The target is the nucleotide binding protein PINc from Methanolacinia petrolearia: MKRKIVTDSTFFFTDLPLDGDLIVPSAVFEELKDLNSKMRFEKYRESGLIVTGPDRKSVEEVKKAATKSGDISVLSATDIDVAALAYETGAAVATDDFALSNTAQHMGIEVIPLQQRAAKKKKWRYRCTGCGRYYSEPGICEVCGLEIKRKVK

The starting binder is a nanobody, numbered sequentially rather than by an antibody scheme: QVQLVETGGGLVQAGGSLRLSCAASGNIFSIYIMGWFRQAPGKQRELVAAINRGGSTNYADSVKGRFTISRDNTKGSVYLQMNSLKPEDTAVYYCAALVRLRGIESVMYWGRGTQVTVSS

Computed backbone of the complex, before any changes:
């Protein structure tokens, strides 16, 4: 039995699969900058990846939830679309973005981490100070450009 | 429509080298990204390297520093130079071309694949 999963752009940075029927908003496609991610995206499209846009009502529900959770100012328009698609389709969200995860959880949407699966028990010790994505090394976040610092328990 | 033909696969010992070639024919002006994927038995097809018309390249982390993708725009060919081969590089290697059709539609064309086997 396959569940629906909406994912963000970082899924396409590796070839590690998700077990489910994949959906992304078209804004995720627009975020893919490198050649490898573009080719991976098209491979998944051939295998059934659905590219679509969320309803306006679903986007509004996400914005309400993000306002209540305190994440509205840090969510991108793409993140809002990801959550909105998951809300209206009953799908889970696959992401490592903290603000998106938190917003989705406030809406009762199941969240599946991406990089923990990629690491195969590898412990991610660093986190982007802007978007909250996990990394194995310090540096500059490849998505948002802010500093990646050691995670503090 | 685009046709892709791979050549250059074979058996090689670990540490050795192979050069894969892919010839594209048909509507090659519509191709904007070419690349190589590989698939080992029981695993998903994974991207190895990609190149655009301008010569910009990307590589999978597992092959960086060992593999080089290149393109001959005059022949419509793409190549994969594979050095320092390891047994884990054993797979069927597929040439792929990403083509923009009418409007915003795109389609990926695949070659039939060429076997690369790296013995220890």
């Amino acid at each position: 039995m396959k569940r629906k999963i909406v994912t963000d752009s970082t899924f396409f940075f590796t070839d590690l699969p998700l077990d489910g029927d994949l959906i992304v908003p078209s804004a995720v496609f627009e975020e893919l900058k490198d050649l490898n991610s573009k080719m991976r995206f098209e491979k998944y499209r051939e295998s059934g990846l659905i590219v679509t846009g969320p309803d306006r009502k679903s986007v509004e529900e996400v914005k309400k939830a993000a306002t209540k959770s305190g994440d509205i100012s840090v969510l991108s328009a793409t993140d809002i679309d990801v959550a909105a698609l998951a809300y209206e389709t009953g799908a889970a969200v696959a992401t490592d973005d903290f603000a998106l995860s938190n917003t989705a959880q406030h809406m009762g949407i199941e969240v599946i981490p991406l990089q923990q699966r990629a690491a195969k028990k590898k412990k991610w010790r660093y986190r982007c100070t802007g978007c909250g994505r996990y990394y194995s090394e310090p540096g500059i976040c490849e998505v948002c450009g802010l500093e990646i610092k050691r995670k503090v328990k | 429509q685009v046709q892709l033909v791979e050549t250059g696969g074979g058996l090689v010992q670990a540490g050795g080298s192979l050069r894969l070639s892919c010839a594209a024919s048909g509507n090659i002006f519509s191709i904007y990204i070419m690349g190589w994927f590989r698939q080992a038995p029981g695993k998903q097809r994974e991207l190895v390297a990609a190149i655009n018309r301008g010569g910009s390249t990307n590589y999978a982390d597992s092959v960086k520093g060992r593999f080089t993708i290149s393109r001959d725009n005059t022949k419509g060919s793409v190549y994969l130079q594979m050095n320092s081969l390891k047994p884990e590089d054993t797979a069927v290697y597929y040439c792929a071309a990403l083509v923009r059709l009418r409007g915003i539609e795109s389609v990926m064309y695949w070659g039939r694949g060429t076997q690369v086997t790296v013995s220890s």

The site is mainly a helical stretch of the target, from Leu35 to Glu46, with the loop residues Asp15 and Pro17 alongside. It offers greasy side chains, Leu35 and Met39, among charged ones such as Glu42 and Lys43. The nanobody meets it with both its CDR loops and its framework. Every structure and binding effect described here is computed, and none has been measured.

## Positions 56, 57 and 106

The binder's Ser56 and Thr57 in CDR2 graze target Leu35, while Ser106 in CDR3 grazes target Glu42 and Arg45. What happens with Ser56 to Phe, Thr57 to Lys and Ser106 to Pro?

The variant is predicted to diminish binding sharply, and it has no reliable placement on the target. Proline may constrain CDR3 awkwardly, or the larger CDR2 residues may not fit. The starting design remains the current lead.

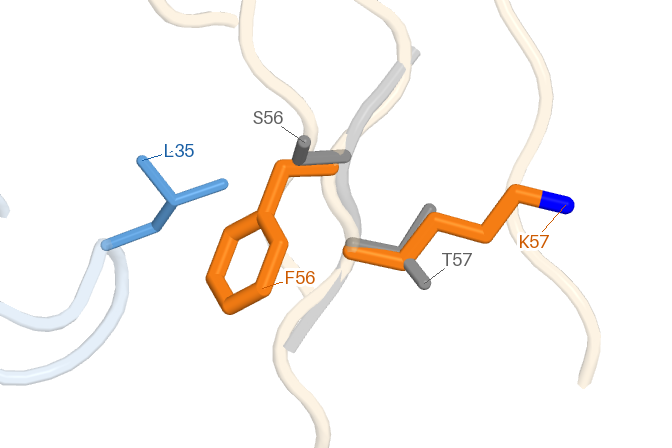
Ser56 to Phe and Thr57 to Lys near target Leu35, laid onto the starting pose, with old side chains gray, new ones orange and target residues blue. Here and below, any dashes link polar atoms that lie close in one sampled model; some don't hold up in repeat predictions, and the text doesn't count them.

## Around target Leu35

Binder Ala50 rests against target Leu35, and Asn58 touches Leu35 and Asn36 while hydrogen bonding to the Leu35 backbone. How do Ala50 to Gly and Asn58 to Phe fare, joined by Ser56 to His and Ser106 to Ile at the lightly touching positions?

They come out far behind in the prediction, with no dependable pose. Glycine removes a methyl group and phenylalanine's side chain cannot supply the hydrogen bond, so the hold around Leu35 may suffer.

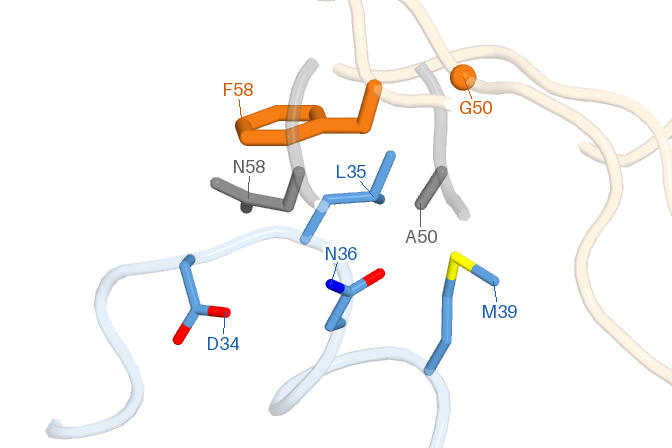
Asn58 to Phe and Ala50 to Gly with target Asp34, Leu35, Asn36 and Met39.

## Arginine and phenylalanine in CDR3

Binder Met108 lies against target Met39, Glu42 and Lys43, near the slight contacts of Ser106. What comes of Ser106 to Arg with Met108 to Phe?

The pair is computed to be unfavorable and is not adopted. Phe108 keeps methionine's partners, while Arg106 reaches target Phe29 and forms a salt bridge with Glu42. It also approaches the target's Arg45, and that repulsion may offset the gains.

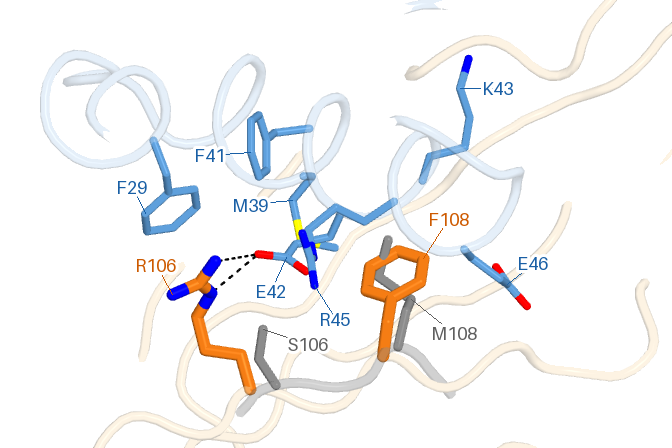
Met108 to Phe and Ser106 to Arg with target Phe29, Met39, Glu42, Lys43 and Arg45.

## Around target Met39

Binder Gly35 and Ala96 only brush target Met39, which Met108 packs against, and Tyr59 brushes Asn36. What follows from Gly35 to Arg, Tyr59 to Gly, Ala96 to Leu and Met108 to Leu?

This set is predicted to diminish binding greatly, leaving the complex uncertain. A plausible reading is that arginine and leucine crowd the space that two small residues left for Met39.

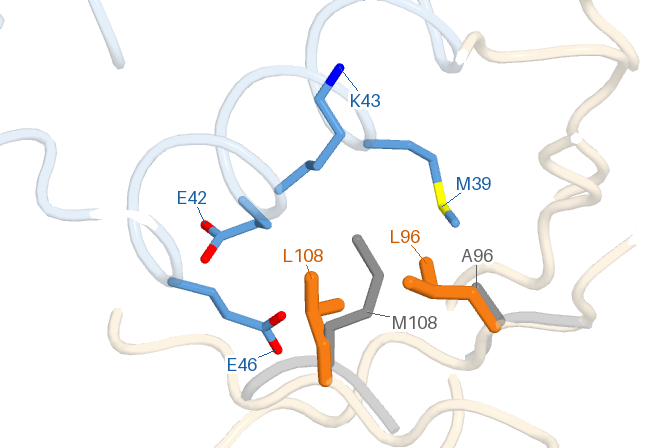
Met108 to Leu and Ala96 to Leu, laid onto the starting pose, with target Met39, Glu42, Lys43 and Glu46.

## All three loops

In CDR1, binder Ile33 contacts target Leu35, Lys38 and Met39. Binder Asn52 lies on Leu35, and Leu98 on Glu42. How does the design respond to Ile33 to Leu, Asn52 to His, Leu98 to Ile and Ser106 to Asp?

The result is computed to be strongly unfavorable, and no convincing pose emerges. Asp106 would put a negative charge near Glu42, and swapping leucine and isoleucine changes shape even though size is preserved. Either could contribute.

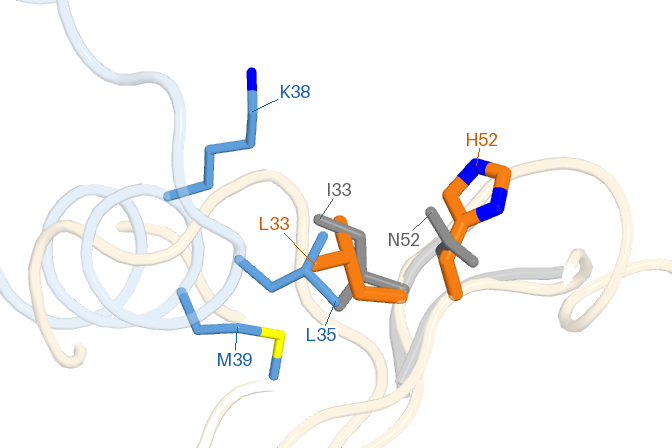
Asn52 to His and Ile33 to Leu, laid onto the starting pose, with target Leu35, Lys38 and Met39.

## Position 58 with the CDR3 pair

Binder Asn58 hydrogen bonds to the backbone of target Leu35. What if Asn58 to Asp accompanies the earlier pair, Ser106 to Arg and Met108 to Phe?

The variant comes out ahead in the prediction and becomes the current lead, carrying all three forward. Asp58 bonds to the backbone of both Leu35 and Asn36, despite the nearby negative charge of target Asp34. Arg106 again reaches Phe29 and Glu42, now with a backbone hydrogen bond to target Arg45, and Phe108 covers Met39 and Glu42.

Since the pair alone fell behind, Asp58 makes the difference in this setting. A carboxylate accepts hydrogen bonds well from backbone NH groups, which may be why.

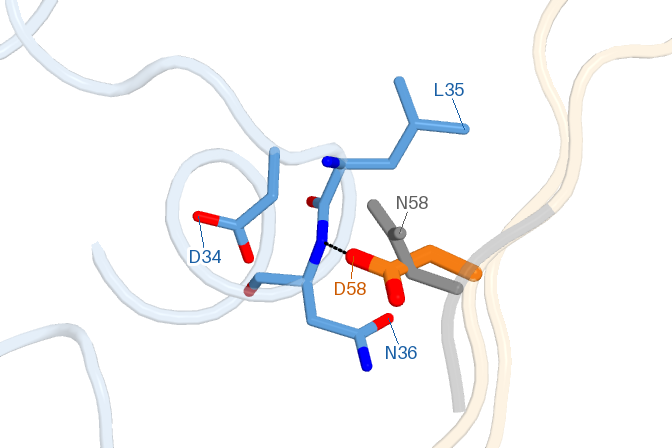
Asn58 to Asp with target Asp34, Leu35 and Asn36.

## Methionine and tyrosine in CDR3

The lead's Arg106 pairs with target Glu42, and its Phe108 sits on Met39 and Glu42. What is the effect of Arg106 to Met and Phe108 to Tyr?

They are predicted to diminish binding severely, and the binder cannot be placed with confidence. Methionine is long but uncharged, so it cannot keep the salt bridge, and tyrosine's hydroxyl may be hard to accommodate.

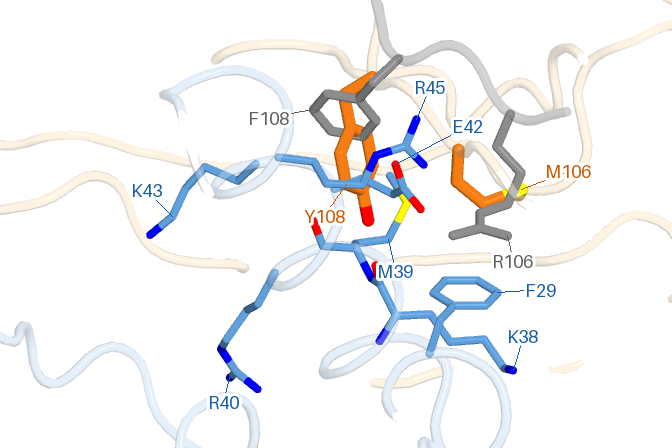
Arg106 to Met and Phe108 to Tyr, laid onto the lead's pose, with target Phe29, Met39, Glu42 and Arg45.

## Positions 33 and 59

Binder Ile33 spans target Leu35, Lys38 and Met39, while Tyr59 makes a backbone hydrogen bond to Asn36. Where do Ile33 to Val and Tyr59 to Lys leave the design?

It comes out far behind in the prediction. Lys59 preserves the backbone bond, but Val33 reaches only Met39. The lost packing suggests that isoleucine's extra carbon matters, although lysine may share responsibility.

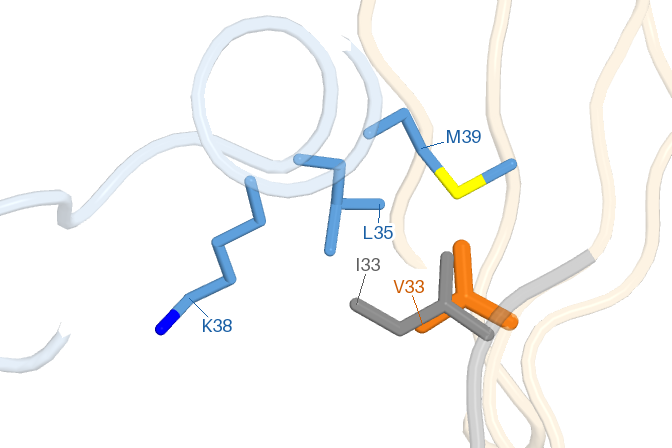
Ile33 to Val with target Leu35, Lys38 and Met39.

## Two acids in CDR2

Binder Asn52 rests on target Leu35, which Ser56 hardly reaches. What do Asn52 to Asp and Ser56 to Glu do?

Together they are predicted to boost binding, and both enter the current lead. Asp52 still rests on Leu35 and Glu56 still skims it, so the contacts do not explain the gain.

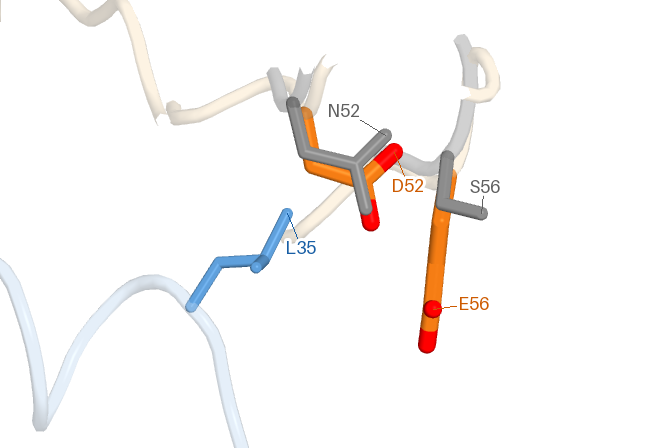
Asn52 to Asp and Ser56 to Glu beside target Leu35.

## Threonine and glutamate

Binder Ile33 supplies nonpolar contact around target Leu35 and Met39, and Arg106 supplies a positive partner for Glu42. How do Ile33 to Thr and Arg106 to Glu compare?

They are computed to be highly unfavorable, with no trustworthy pose. Threonine is shorter and more polar than isoleucine, and Glu106 probably turns attraction to Glu42 into repulsion.

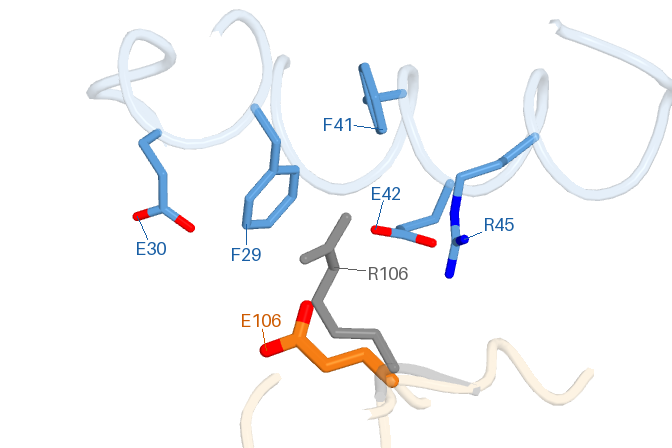
Arg106 to Glu, laid onto the lead's pose, with target Phe29, Glu30, Glu42 and Arg45.

## Two tyrosines and a glycine

Binder Glu56 skims target Leu35, while Arg106 and Phe108 meet Glu42. What results from Glu56 to Gly, Arg106 to Tyr and Phe108 to Tyr?

The variant is predicted to diminish binding steeply, and its position on the target is unresolved. Tyrosine at 106 could in principle pack against target Phe29, but it gives up the charge pairing, a possible source of the loss.

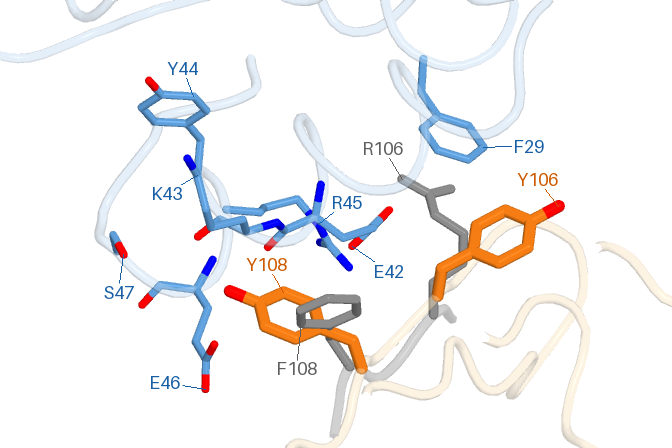
Arg106 to Tyr and Phe108 to Tyr, laid onto the lead's pose, with target Phe29, Glu42, Lys43 and Arg45.

## Polar residues in CDR3

Binder Leu98 and Phe108 both press on target Glu42, Glu56 skims Leu35, and Arg100 has no lasting contact. What about Glu56 to Val, Leu98 to Asn, Arg100 to His and Phe108 to His?

This combination comes out far behind in the prediction, without a credible pose. Asparagine and histidine may be poor cover for Met39 and the carbon portion of Glu42.

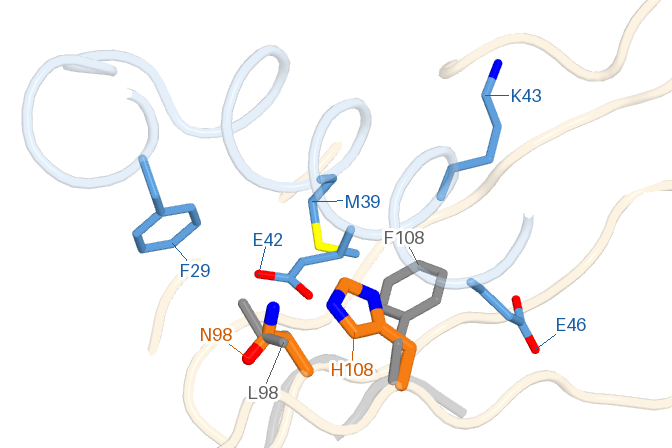
Phe108 to His and Leu98 to Asn, laid onto the lead's pose, with target Met39, Glu42 and Lys43.

## Serine and proline in CDR3

Between them, binder Arg106 and Phe108 engage target Phe29, Met39, Glu42 and Arg45. What happens with Arg106 to Ser and Phe108 to Pro?

The change is computed to be very unfavorable. Ser106 hydrogen bonds to Glu42 but loses Phe29 and Arg45, and Pro108 touches only target Glu46. Binder Leu47 and Leu98 pick up contact with Met39, apparently too little to replace the ring and the salt bridge.

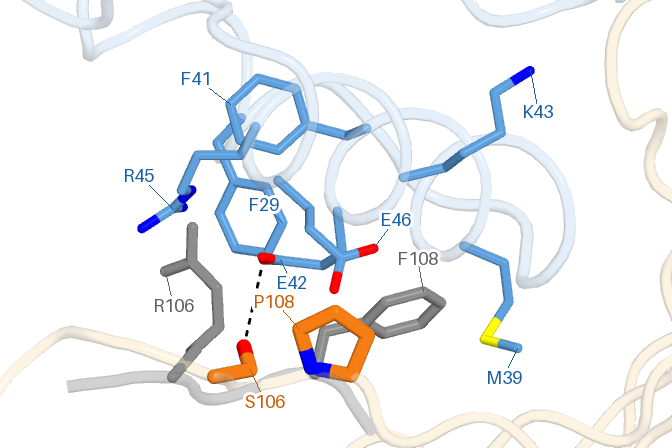
Arg106 to Ser and Phe108 to Pro with target Phe29, Met39, Glu42, Arg45 and Glu46.

## Positions 33, 52 and 106

Binder Ile33 and Asp52 both touch target Leu35, and Arg106 bridges to Glu42. How do Ile33 to Val, Asp52 to Met and Arg106 to Lys perform?

They are predicted to diminish binding heavily, and no pose is well supported. Lysine keeps the positive charge but lacks arginine's flat, branched tip. Since Val33 lost contacts earlier, however, this is no clean test of lysine.

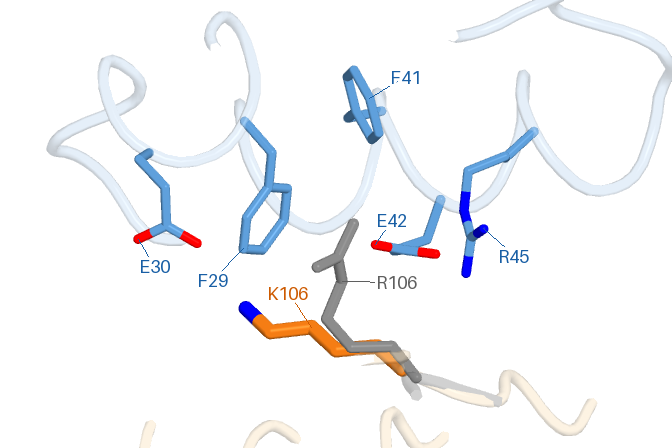
Arg106 to Lys, laid onto the lead's pose, with target Phe29, Glu30, Glu42 and Arg45.

## Tryptophan and leucine

Binder Asp52 sits against target Leu35, and Phe108 against Met39 and Glu42. What is the outcome of Asp52 to Trp with Phe108 to Leu?

The pair comes out far behind in the prediction, with the binder's placement in doubt. Tryptophan may be too bulky beside Leu35, or leucine may fit the helix less well than a flat ring.

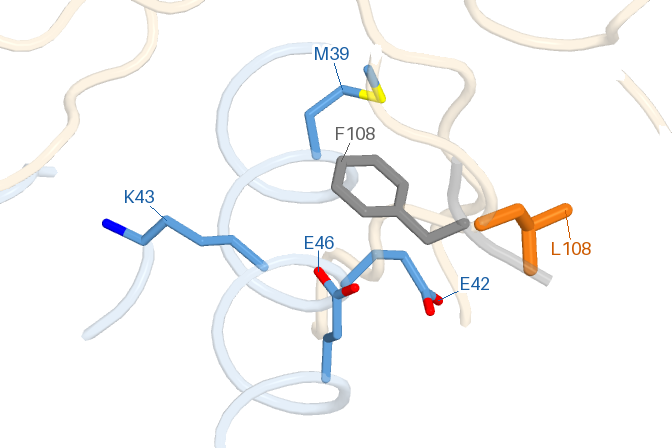
Phe108 to Leu, laid onto the lead's pose, with target Met39, Glu42, Lys43 and Glu46.

## The rim of the interface

Binder Tyr32 grazes target Phe29 and Lys38, Tyr59 makes its backbone bond to Asn36, and Ile104 and Val107 have no persistent contact. What do Tyr32 to Glu, Tyr59 to Ile, Ile104 to Gly and Val107 to Ala bring?

They are predicted to boost binding, and all four are kept. Ile59 merely brushes Asn36, and the other three make no steady contact. Elsewhere, binder Lys64 gains a salt bridge with target Glu142, and Arg106 adds packing against Glu42. The benefit may be indirect, and no single substitution can be credited.

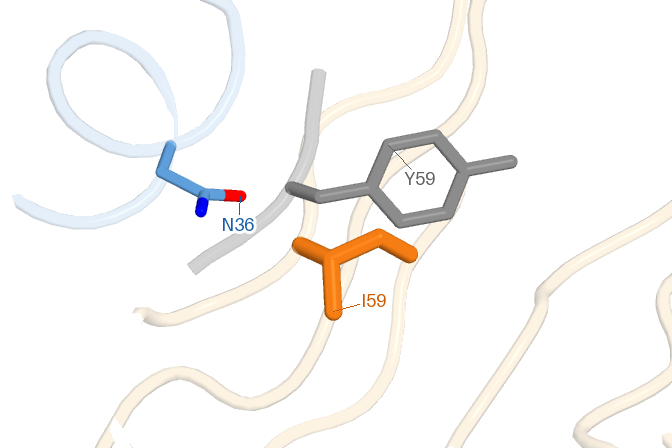
Tyr59 to Ile beside target Asn36.

This variant is the best overall, far ahead of the start in the prediction and with a confidently modelled interface: QVQLVETGGGLVQAGGSLRLSCAASGNIFSIEIMGWFRQAPGKQRELVAAIDRGGETDIADSVKGRFTISRDNTKGSVYLQMNSLKPEDTAVYYCAALVRLRGGERAFYWGRGTQVTVSS

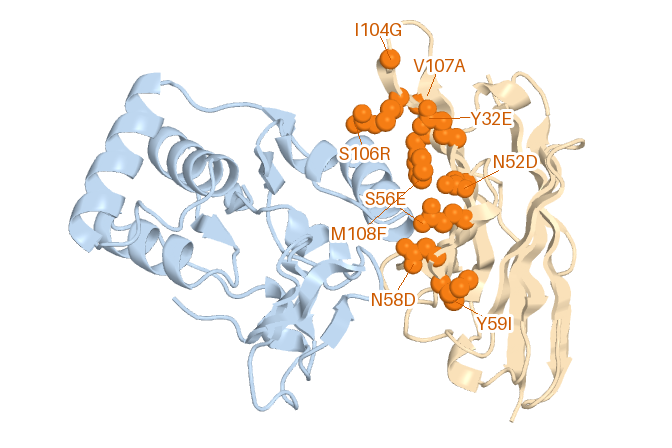
The final complex, with the target pale blue, the binder pale orange and side chains that differ from the start as orange spheres.

The predictions favor a binder that covers target Leu35 and Met39 with closely fitting side chains: isoleucine at 33, alanine at 50 and phenylalanine at 108, with Leu98 against target Glu42. The clearest single preference is aspartate at 58, bonding to the target backbone at Leu35 and Asn36. With it present, arginine at 106 suits Glu42 and Phe29. Acids at 52 and 56 are favored as a pair.

The framework completes the modelled interface. Binder Phe37 lies on target Met39 and Lys43, Leu47 bonds through the backbone to target Asp15, Trp110 hydrogen bonds to target Glu46, and Lys64 pairs with target Glu142. These positions were never varied.

The predictions discourage shortening Ile33, adding bulk at binder positions 35, 52, 58 or 96, placing an acid at 106, and replacing Phe108 with a polar residue or proline. Because these substitutions came in groups, each is a caution rather than a separately established effect.